Substitutions in a nanobody designed against a fungal malate dehydrogenase

The target is a protein from Dothideomycetes listed as malate dehydrogenase, and the sequence used may be one domain of it. Its site consists of strands bearing aromatic and aliphatic side chains, bordered by loop and helical segments that include charged residues. The binder is a 114-residue nanobody with three variable loops, CDR1 to CDR3.

Target sequence: MRIAVSGDHPTNKSPTALPSPAPGLALSHVAVGRGTQNYTCDLQNATATPAAIGAVATLFNVTCIAASAPDLLTKLPDIALNLPVPSTDNKANPAYQDMSGHHYFVDTKTPFFNMDTSLHQYGMGAFKKANASDAPSDAPLGQYGAGNGSVAWLKLDAKDSTGQIFQEVYRTNTAGGSPPEACTGMSEAFEVQYSAIYWLFERTA

Starting binder: QVQLVESGGGLVQAEGSLRLSCLVSGDGFSEGPLGWYRQAPGKQREFVARIVGDKYIKYADSVRGRFTISKDNSKKTLYLQMGSLQPEDTAVYYCRLIVDRIYWGQGTQVTVSS

Here is the predicted structure of the unmutated complex.
């Protein structure tokens, strides 16, 4: 699936531009991700920064919004952050009809996108971080205006370029998700609510 | 509602074998990672094995070569075939699924006697 969306290059949305997509790729899917960033702390080292162990998120299709209403698109992460995550237990929820996949980590350092659902087979695969950029200074701090800030914007590259349909994924317009500066007072494991826009690129034929 | 129910635990002699099963009810079986974790008394829960889709399998170093993770999508069941069992493998074994959130089973006890 290829989407010819004007202005679909995400590099102009962060304080430091992320690199452009590699030549020969086209934007094929845009999603809002809503879920948690997950962390661990070594309780014997309370002054250390919490260790990130990955995200768990549900992805909702916003490809048409990205094409026709880009100003609305940029507002969706903050809106989604302040709503409950639609669960697989509540398939009557209208948002579930737009669910386009799931994002999680297959180990503490390997993001994975599964865009195969009961309704479509868009592909799945593992990725690796290629670049990061700080979220804008006005990014939402967390739910209801509280929290420790937004996680970085990312460019991710496919780990198995020949075996995966999606070659590059951008995470942009992040809202929330950052942990406190130190493990002081934290549990061994905890979650921080977040949302973001995900841009999924695949090869042109 | 997603629920995970483990079975197949029990008492086995060292060098023996067991097969654990995890039946997943509800949605999500084919959409997220499925895995096995274990917790010995007084210790932290630790990773044993994970499968994502049908392609991405990983094992903890301590079980590589002895344990095999697999699944049957039609039965919504995850398996752990455990061979060459040692007393150090004694633990409660838990099934885990990640989809919209992290789901855990209630666990099944495996006891390996010398």
């Amino acid at each position: 699936m290829r989407i010819a969306v004007s202005g679909d290059h995400p590099t102009n949305k962060s304080p430091t531009a992320l690199p452009s997509p590699a030549p020969g790729l086209a934007l094929s899917h845009v999603a809002v991700g809503r879920g948690t960033q997950n962390y661990t702390c070594d309780l014997q080292n309370a002054t250390a920064t919490p260790a990130a162990i990955g995200a768990v998120a549900t992805l909702f299709n916003v490809t048409c919004i990205a094409a026709s209403a880009p100003d609305l698109l940029t507002k969706l992460p903050d809106i989604a952050l302040n709503l409950p995550v639609p669960s697989t237990d509540n398939k009557a929820n209208p948002a579930y009809q737009d669910m386009s996949g799931h994002h999680y980590f297959v180990d503490t350092k390997t993001p994975f996108f599964n865009m195969d659902t009961s309704l479509h087979q868009y592909g799945m695969g593992a990725f690796k971080k290629a670049n990061a950029s700080d979220a804008p200074s006005d990014a939402p701090l967390g739910q209801y205006g509280a929290g420790n800030g937004s996680v970085a914007w990312l460019k991710l590259d496919a780990k198995d370029s020949t075996g995966q349909i999606f070659q590059e994924v951008y995470r942009t317009n992040t809202a929330g998700g950052s942990p406190p500066e130190a493990c002081t007072g934290m549990s061994e494991a905890f979650e921080v609510q977040y949302s973001a826009i995900y841009w999924l690129f695949e090869r042109t034929a | 509602q997603v629920q995970l129910v483990e079975s197949g635990g029990g008492l086995v002699q060292a060098e023996g074998s067991l097969r654990l099963s995890c039946l997943v009810s509800g949605d999500g079986f084919s959409e997220g990672p499925l895995g096995w974790y274990r917790q010995a008394p007084g210790k932290q829960r630790e990773f044993v094995a994970r499968i994502v889709g049908d392609k991405y399998i990983k094992y903890a170093d301590s079980v590589r070569g002895r344990f095999t993770i697999s699944k049957d999508n039609s039965k919504k069941t995850l398996y752990l075939q455990m061979g060459s069992l040692q007393p150090e493998d004694t633990a409660v074994y838990y099934c885990r699924l990640i989809v919209d959130r992290i789901y855990w089973g209630q666990g099944t006890q495996v006891t390996v006697s010398s």

Numbering runs sequentially along each chain and follows no antibody scheme. All structures and effects on binding here are computed estimates, plausible but unmeasured. Each variant is made from the best design so far, called the parent, and compared with it.

1. Y56->L replaces a CDR2 tyrosine that rests against target F112. The predicted interface is likely about as good as the parent's. Leucine also meets F112, which suggests that this nonpolar contact does not require a ring. With no gain, the parent is retained.

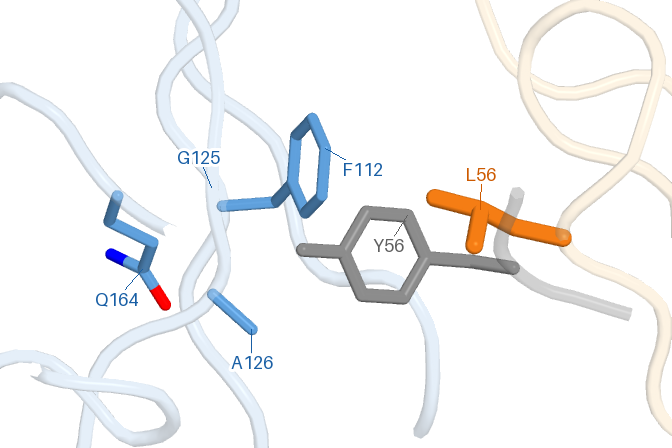
Binder Y56->L with target F112, G125, A126 and Q164; in close-ups the old side chain is gray, the new one orange and the target's residues blue. The close-ups each come from a single predicted structure, whose polar contacts are dashed; some don't hold up in repeat predictions, and the text doesn't count them.

2. D100->L changes a CDR3 aspartate that only grazes target V56, T58, S87 and T88. The complex is predicted to form much less readily. No reliable pose emerges, so contacts cannot explain the loss, but simply making this position hydrophobic is evidently not enough. The parent stays.

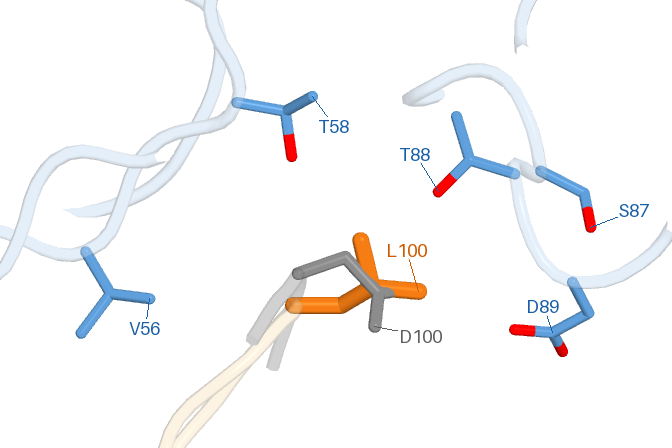
Binder D100->L with target V56, T58, S87, T88 and D89.

3. S30->F and D100->Y combine a change in CDR1, where serine brushes target N114, with another replacement of the same aspartate. Predicted affinity rises. F30 finds no lasting partner, whereas Y100 lies against target P86, S87, T88 and H102. Binder R101 gains a salt bridge to target E191, and binder E31 loses a hydrogen bond to target H102. The broad tyrosine ring may suit this surface better than aspartate or leucine, although this variant cannot separate the two substitutions. Both pass into the new parent.

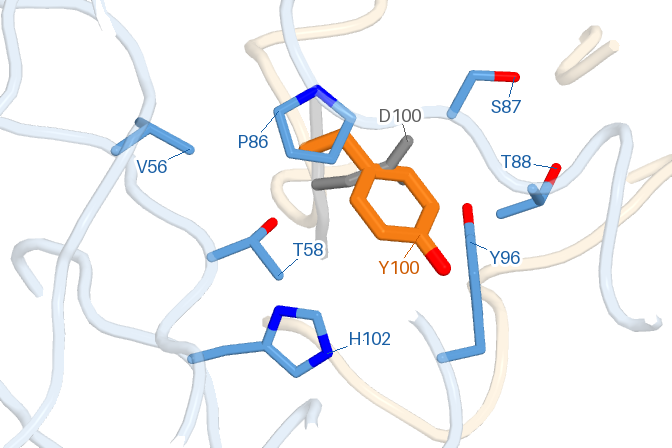
Binder D100->Y with target V56, T58, P86, S87, T88, Y96 and H102.

4. R101->I exchanges the CDR3 arginine that pairs with target E191. Compared with the parent, it is predicted to reduce affinity greatly, and the model cannot place the binder with confidence. Isoleucine is short and uncharged, so loss of the salt bridge is a likely cause. Arginine is kept.

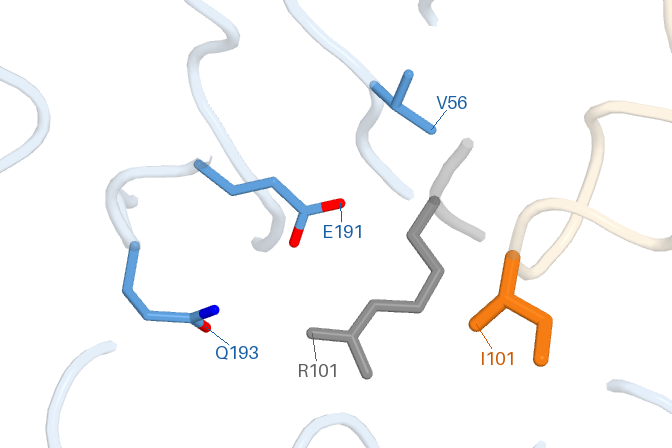
Binder R101->I with target V56, E191 and Q193.

5. P33->V alters a CDR1 proline that sits against target Y104. The modelled interface is likely far better than the parent's. Valine keeps the Y104 contact, and binder Y56 gains a hydrogen bond to the backbone of target M124. These small changes hardly explain so large a gain; perhaps removing proline's ring lets the backbone settle while a compact nonpolar group still covers Y104. This variant becomes the parent.

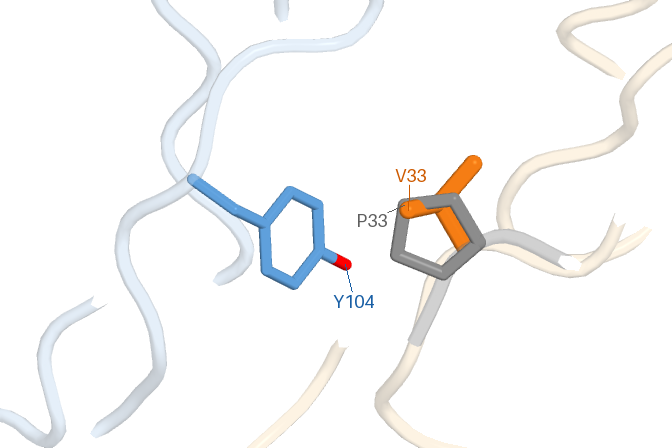
Binder P33->V with target Y104.

6. G32->N adds a side chain to a CDR1 glycine that lightly touches target Y104. The complex is expected to form far less readily. Asparagine contacts and hydrogen-bonds to target H102, but the pose shifts. Binder E31 gives up H102 and its backbone bond to Y104 for target Y96, while binder D27 leaves target T88 and approaches the like-charged D89. One new bond apparently cannot repay the displacement of the loop, and glycine stays.

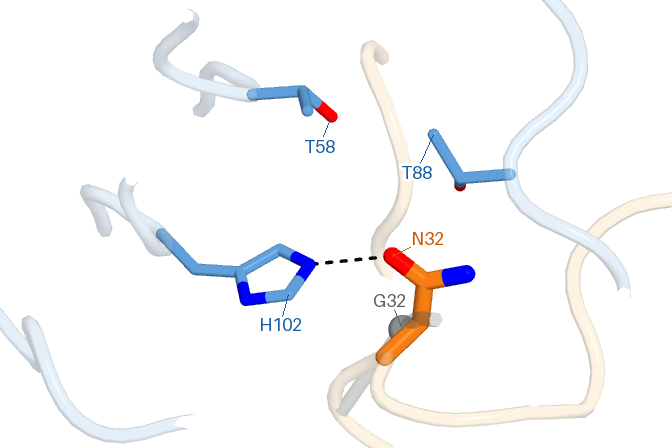
Binder G32->N with target T58, T88 and H102, the old binder laid onto the new pose.

7. V33->I and R101->F replace the valine on target Y104 and the arginine paired with target E191. Predicted affinity falls sharply. In a shifted pose, I33 reaches target Y104 and V106, while F101 only skims target V56 and V85. A salt bridge between binder K58 and target D107 also disappears. Losing the arginine could suffice, as variant 4 suggests, but isoleucine's share is unknown. Neither is adopted.

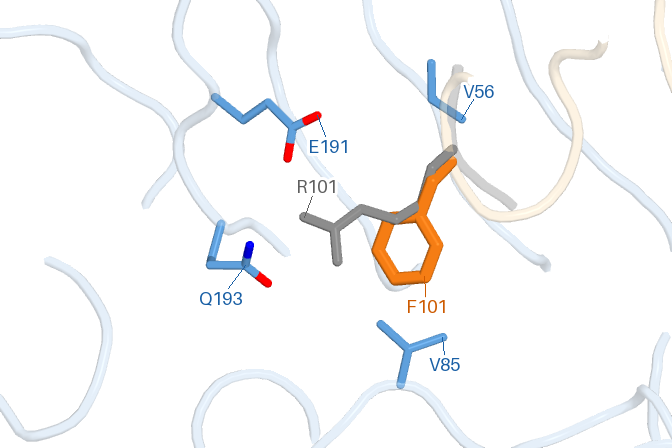
Binder R101->F with target V56, V85, E191 and Q193.

8. I98->V trims a CDR3 isoleucine that lies against target V56 and Y104. It is predicted to preserve the parent's affinity. Valine keeps both contacts, so this hydrophobic patch seems content with either branched side chain. The parent keeps I98.

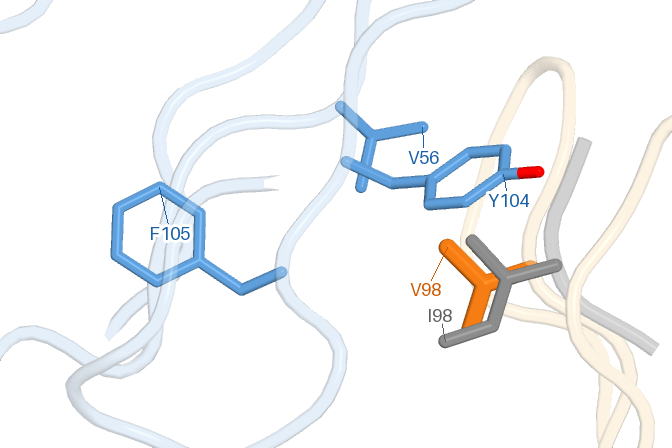
Binder I98->V with target V56, Y104 and F105.

9. Y56->P and I98->F change that isoleucine together with the tyrosine that contacts target F112 and M124 and bonds to the M124 backbone. The predicted interface is likely far worse than the parent's, and no dependable pose is found. Proline may distort CDR2, or phenylalanine may be too bulky for the patch at target V56. The effects cannot be separated, and both are discarded.

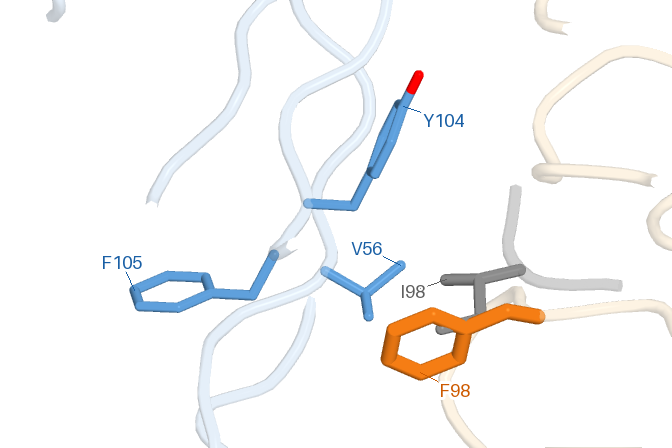
Binder I98->F with target V56, Y104 and F105.

10. D27->E and I98->P lengthen a CDR1 aspartate, which touches target T88 and forms a salt bridge with K91, and again replace the isoleucine on target V56 and Y104. The complex is predicted to form much less readily. E27 lies against the acidic target D89, and P98 makes only glancing contact with target V56, Y104 and F105. Binder R50 loses its hydrogen bond to the target V106 backbone, and binder Y100 leaves target S87 and T88. Poorer charge pairing and poorer packing may both contribute. The parent stands.

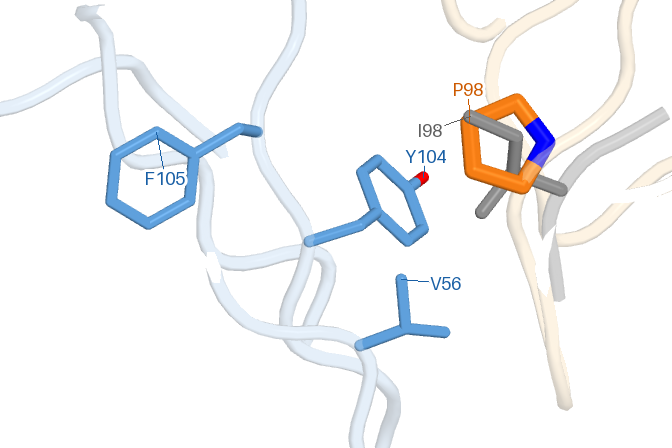
Binder I98->P with target V56, Y104 and F105.

11. F30->S restores the original serine in place of a phenylalanine that now just brushes target N114. Predicted affinity rises. Serine has no consistent target contact, so contacts do not explain the gain, though a small polar residue may suit an exposed position. The result suggests that Y100 supplied the benefit in variant 3. The new parent carries S30, V33 and Y100.

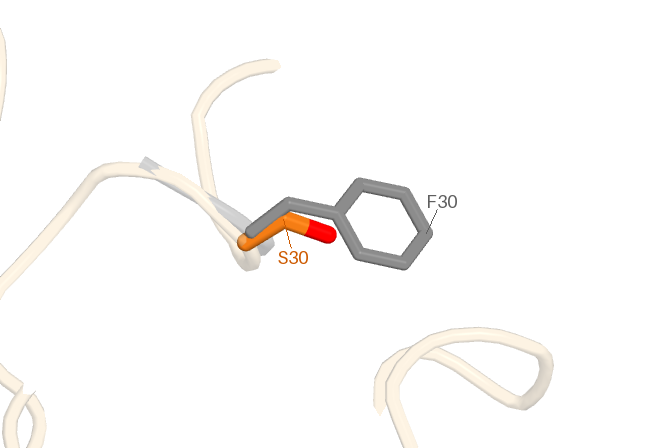
Binder F30->S, with no target residue close enough to be drawn.

12. Y56->V and Y100->E remove two tyrosines, the first on target F112 and M124, the second on target P86, S87 and H102. Together they are predicted to reduce affinity. The valine scarcely reaches the tyrosine's partners, and E100 contacts target V85 instead. Binder R101 loses V85 and its bridge to target E191, and the bridge from binder K58 to target D107 breaks. Less surface coverage and an added acid may each be costly. Both tyrosines stay.

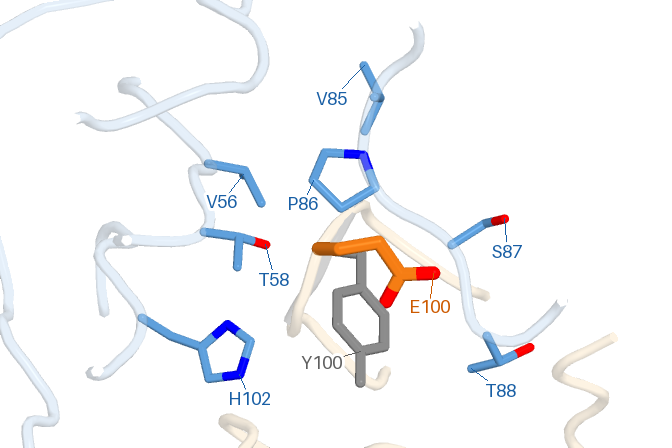
Binder Y100->E with target V56, T58, V85, P86, S87, T88 and H102.

13. E31->I changes a CDR1 glutamate that rests on target H102 and makes backbone hydrogen bonds to target Y104 and N114. The modelled interface is likely far worse than the parent's. Isoleucine keeps all these contacts, yet binder D27 leaves target K91 and nears the like-charged D89, and binder K58 loses its bridge to target D107. Glutamate may therefore help position the binder as a whole, and it is retained.

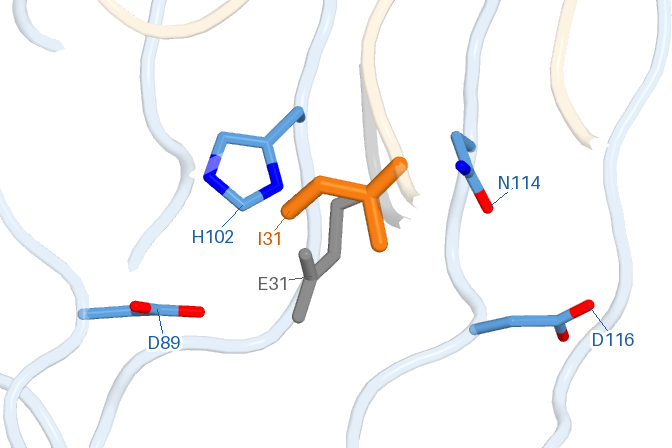
Binder E31->I with target D89, H102, N114 and D116.

14. E31->T and G53->R replace the same glutamate and a CDR2 glycine that grazes target M124. The complex is expected to form far less readily, and the binder has no trustworthy placement. Threonine may be a poor stand-in for the longer glutamate, or arginine may crowd the target near M124. Neither is carried forward.

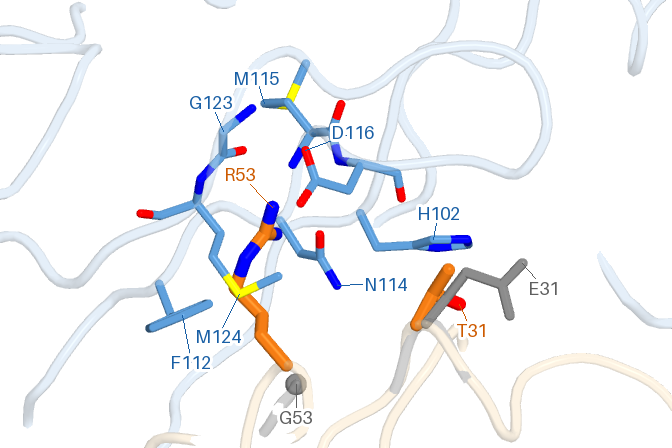
Binder E31->T and G53->R laid onto the parent's pose, with target H102, F112, N114, M115, D116, G123 and M124.

15. E31->R and V33->I reverse the charge beside target H102 and enlarge the valine on target Y104. Predicted affinity falls steeply, and the pose is uncertain. Charge reversal is a plausible cause, given the sensitivity of binder position 31, but I33 has not been tested alone. The parent is unchanged.

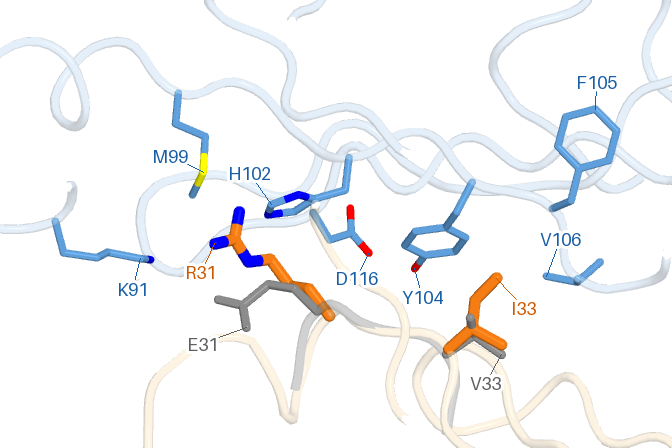
Binder V33->I and E31->R laid onto the parent's pose, with target K91, M99, H102, Y104, F105, V106 and D116.

16. E31->D and G53->L shorten the acid on target H102 and add bulk at the glycine near target M124. The pair is predicted to reduce affinity. D31 keeps the backbone bond to target Y104 but loses H102 and N114, and sits near the like-charged target D89. L53 meets target F112, N114 and M124, while binder D27, V52 and Y56 lose target K91, Y104 and M124, respectively. Charge alone seems insufficient at position 31, though leucine may also displace its neighbors. The parent stays.

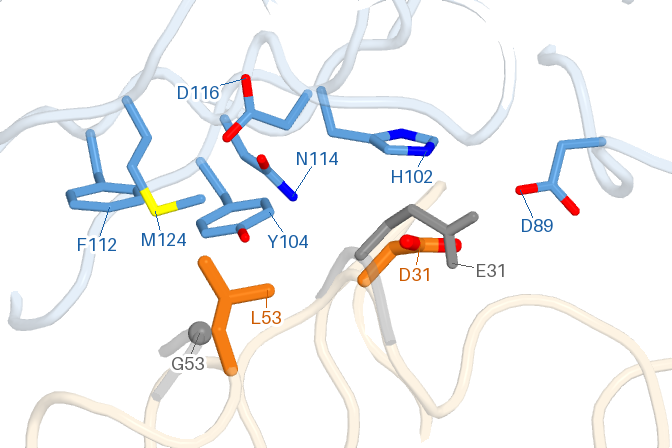
Binder E31->D and G53->L with target D89, H102, Y104, F112, N114, D116 and M124.

17. V99->N puts an amide in place of a CDR3 valine that lies against target H102. The predicted interface is likely far worse than the parent's. Asparagine only skims target V56, H102 and Y104. Binder D27 moves from target K91 to D89, binder Y100 loses target P86, and binder K58 loses target D107. Nonpolar packing here probably steadies the wider interface, and valine remains.

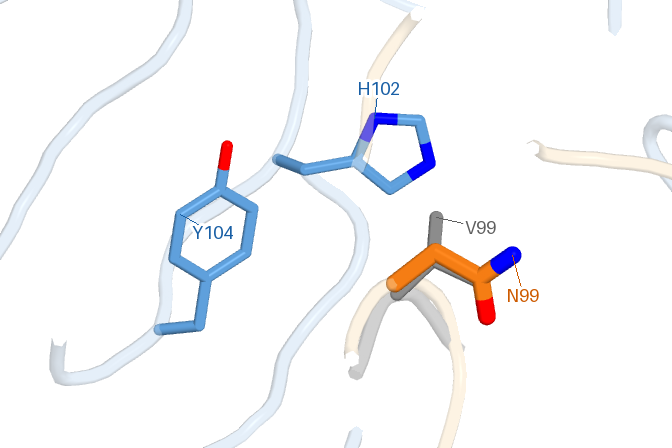
Binder V99->N with target H102 and Y104.

18. I98->D and R101->G replace the isoleucine on target V56 and Y104 and the arginine that contacts target V85 and pairs with E191. The complex is predicted to form much less readily, with no credible pose. Placing a charge on a hydrophobic patch and deleting a salt bridge could each account for this. Neither substitution is kept.

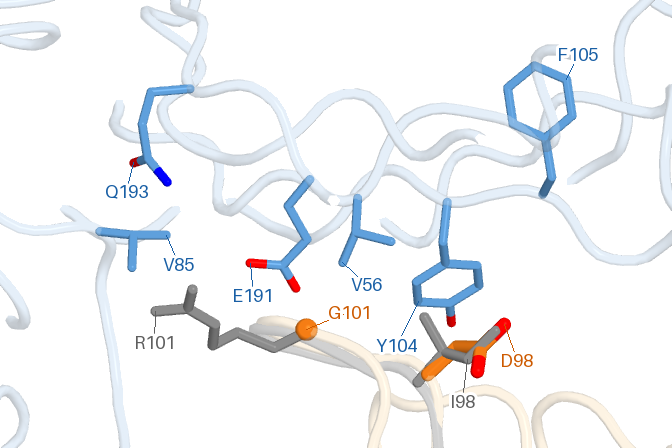
Binder R101->G and I98->D laid onto the parent's pose, with target V56, V85, Y104, F105, E191 and Q193.

The best design is variant 11, which differs from the start by P33->V and D100->Y. Its interface is modelled with confidence and is predicted to be far better than the starting one.

Final binder: QVQLVESGGGLVQAEGSLRLSCLVSGDGFSEGVLGWYRQAPGKQREFVARIVGDKYIKYADSVRGRFTISKDNSKKTLYLQMGSLQPEDTAVYYCRLIVYRIYWGQGTQVTVSS

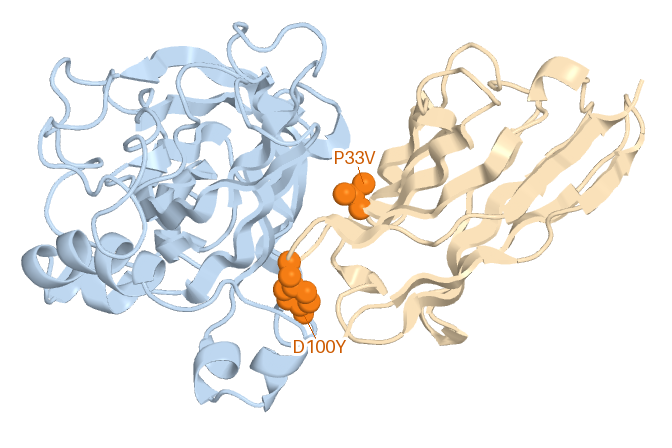
The whole final complex, with the target pale blue, the binder pale orange and the side chains that differ from the start as orange spheres.

Against this target, the predictions favor compact, branched nonpolar side chains on the central strands: binder V33 on target Y104, isoleucine or valine at 98 on target V56 and Y104, and binder V99 on target H102. They favor tyrosine at binder position 100, spanning target P86, S87 and H102. Target F112 takes a sizable hydrophobic partner at position 56, with leucine matching tyrosine in the starting design.

Around this core, the favored arrangement pairs binder R101 with target E191 and binder K58 with target D107, keeps binder R50 on the target V106 backbone, and holds binder D27 near target K91. In CDR1, the predictions prefer serine at 30, glutamate at 31 and glycine at 32. They disfavor losing the arginine at 101, leucine at 100, a polar replacement at 99, and changes that push a binder acid toward target D89. Proline at 56 or 98, a bulky or charged residue at 98, and larger residues at 53 also warrant caution, although these appear only in paired substitutions.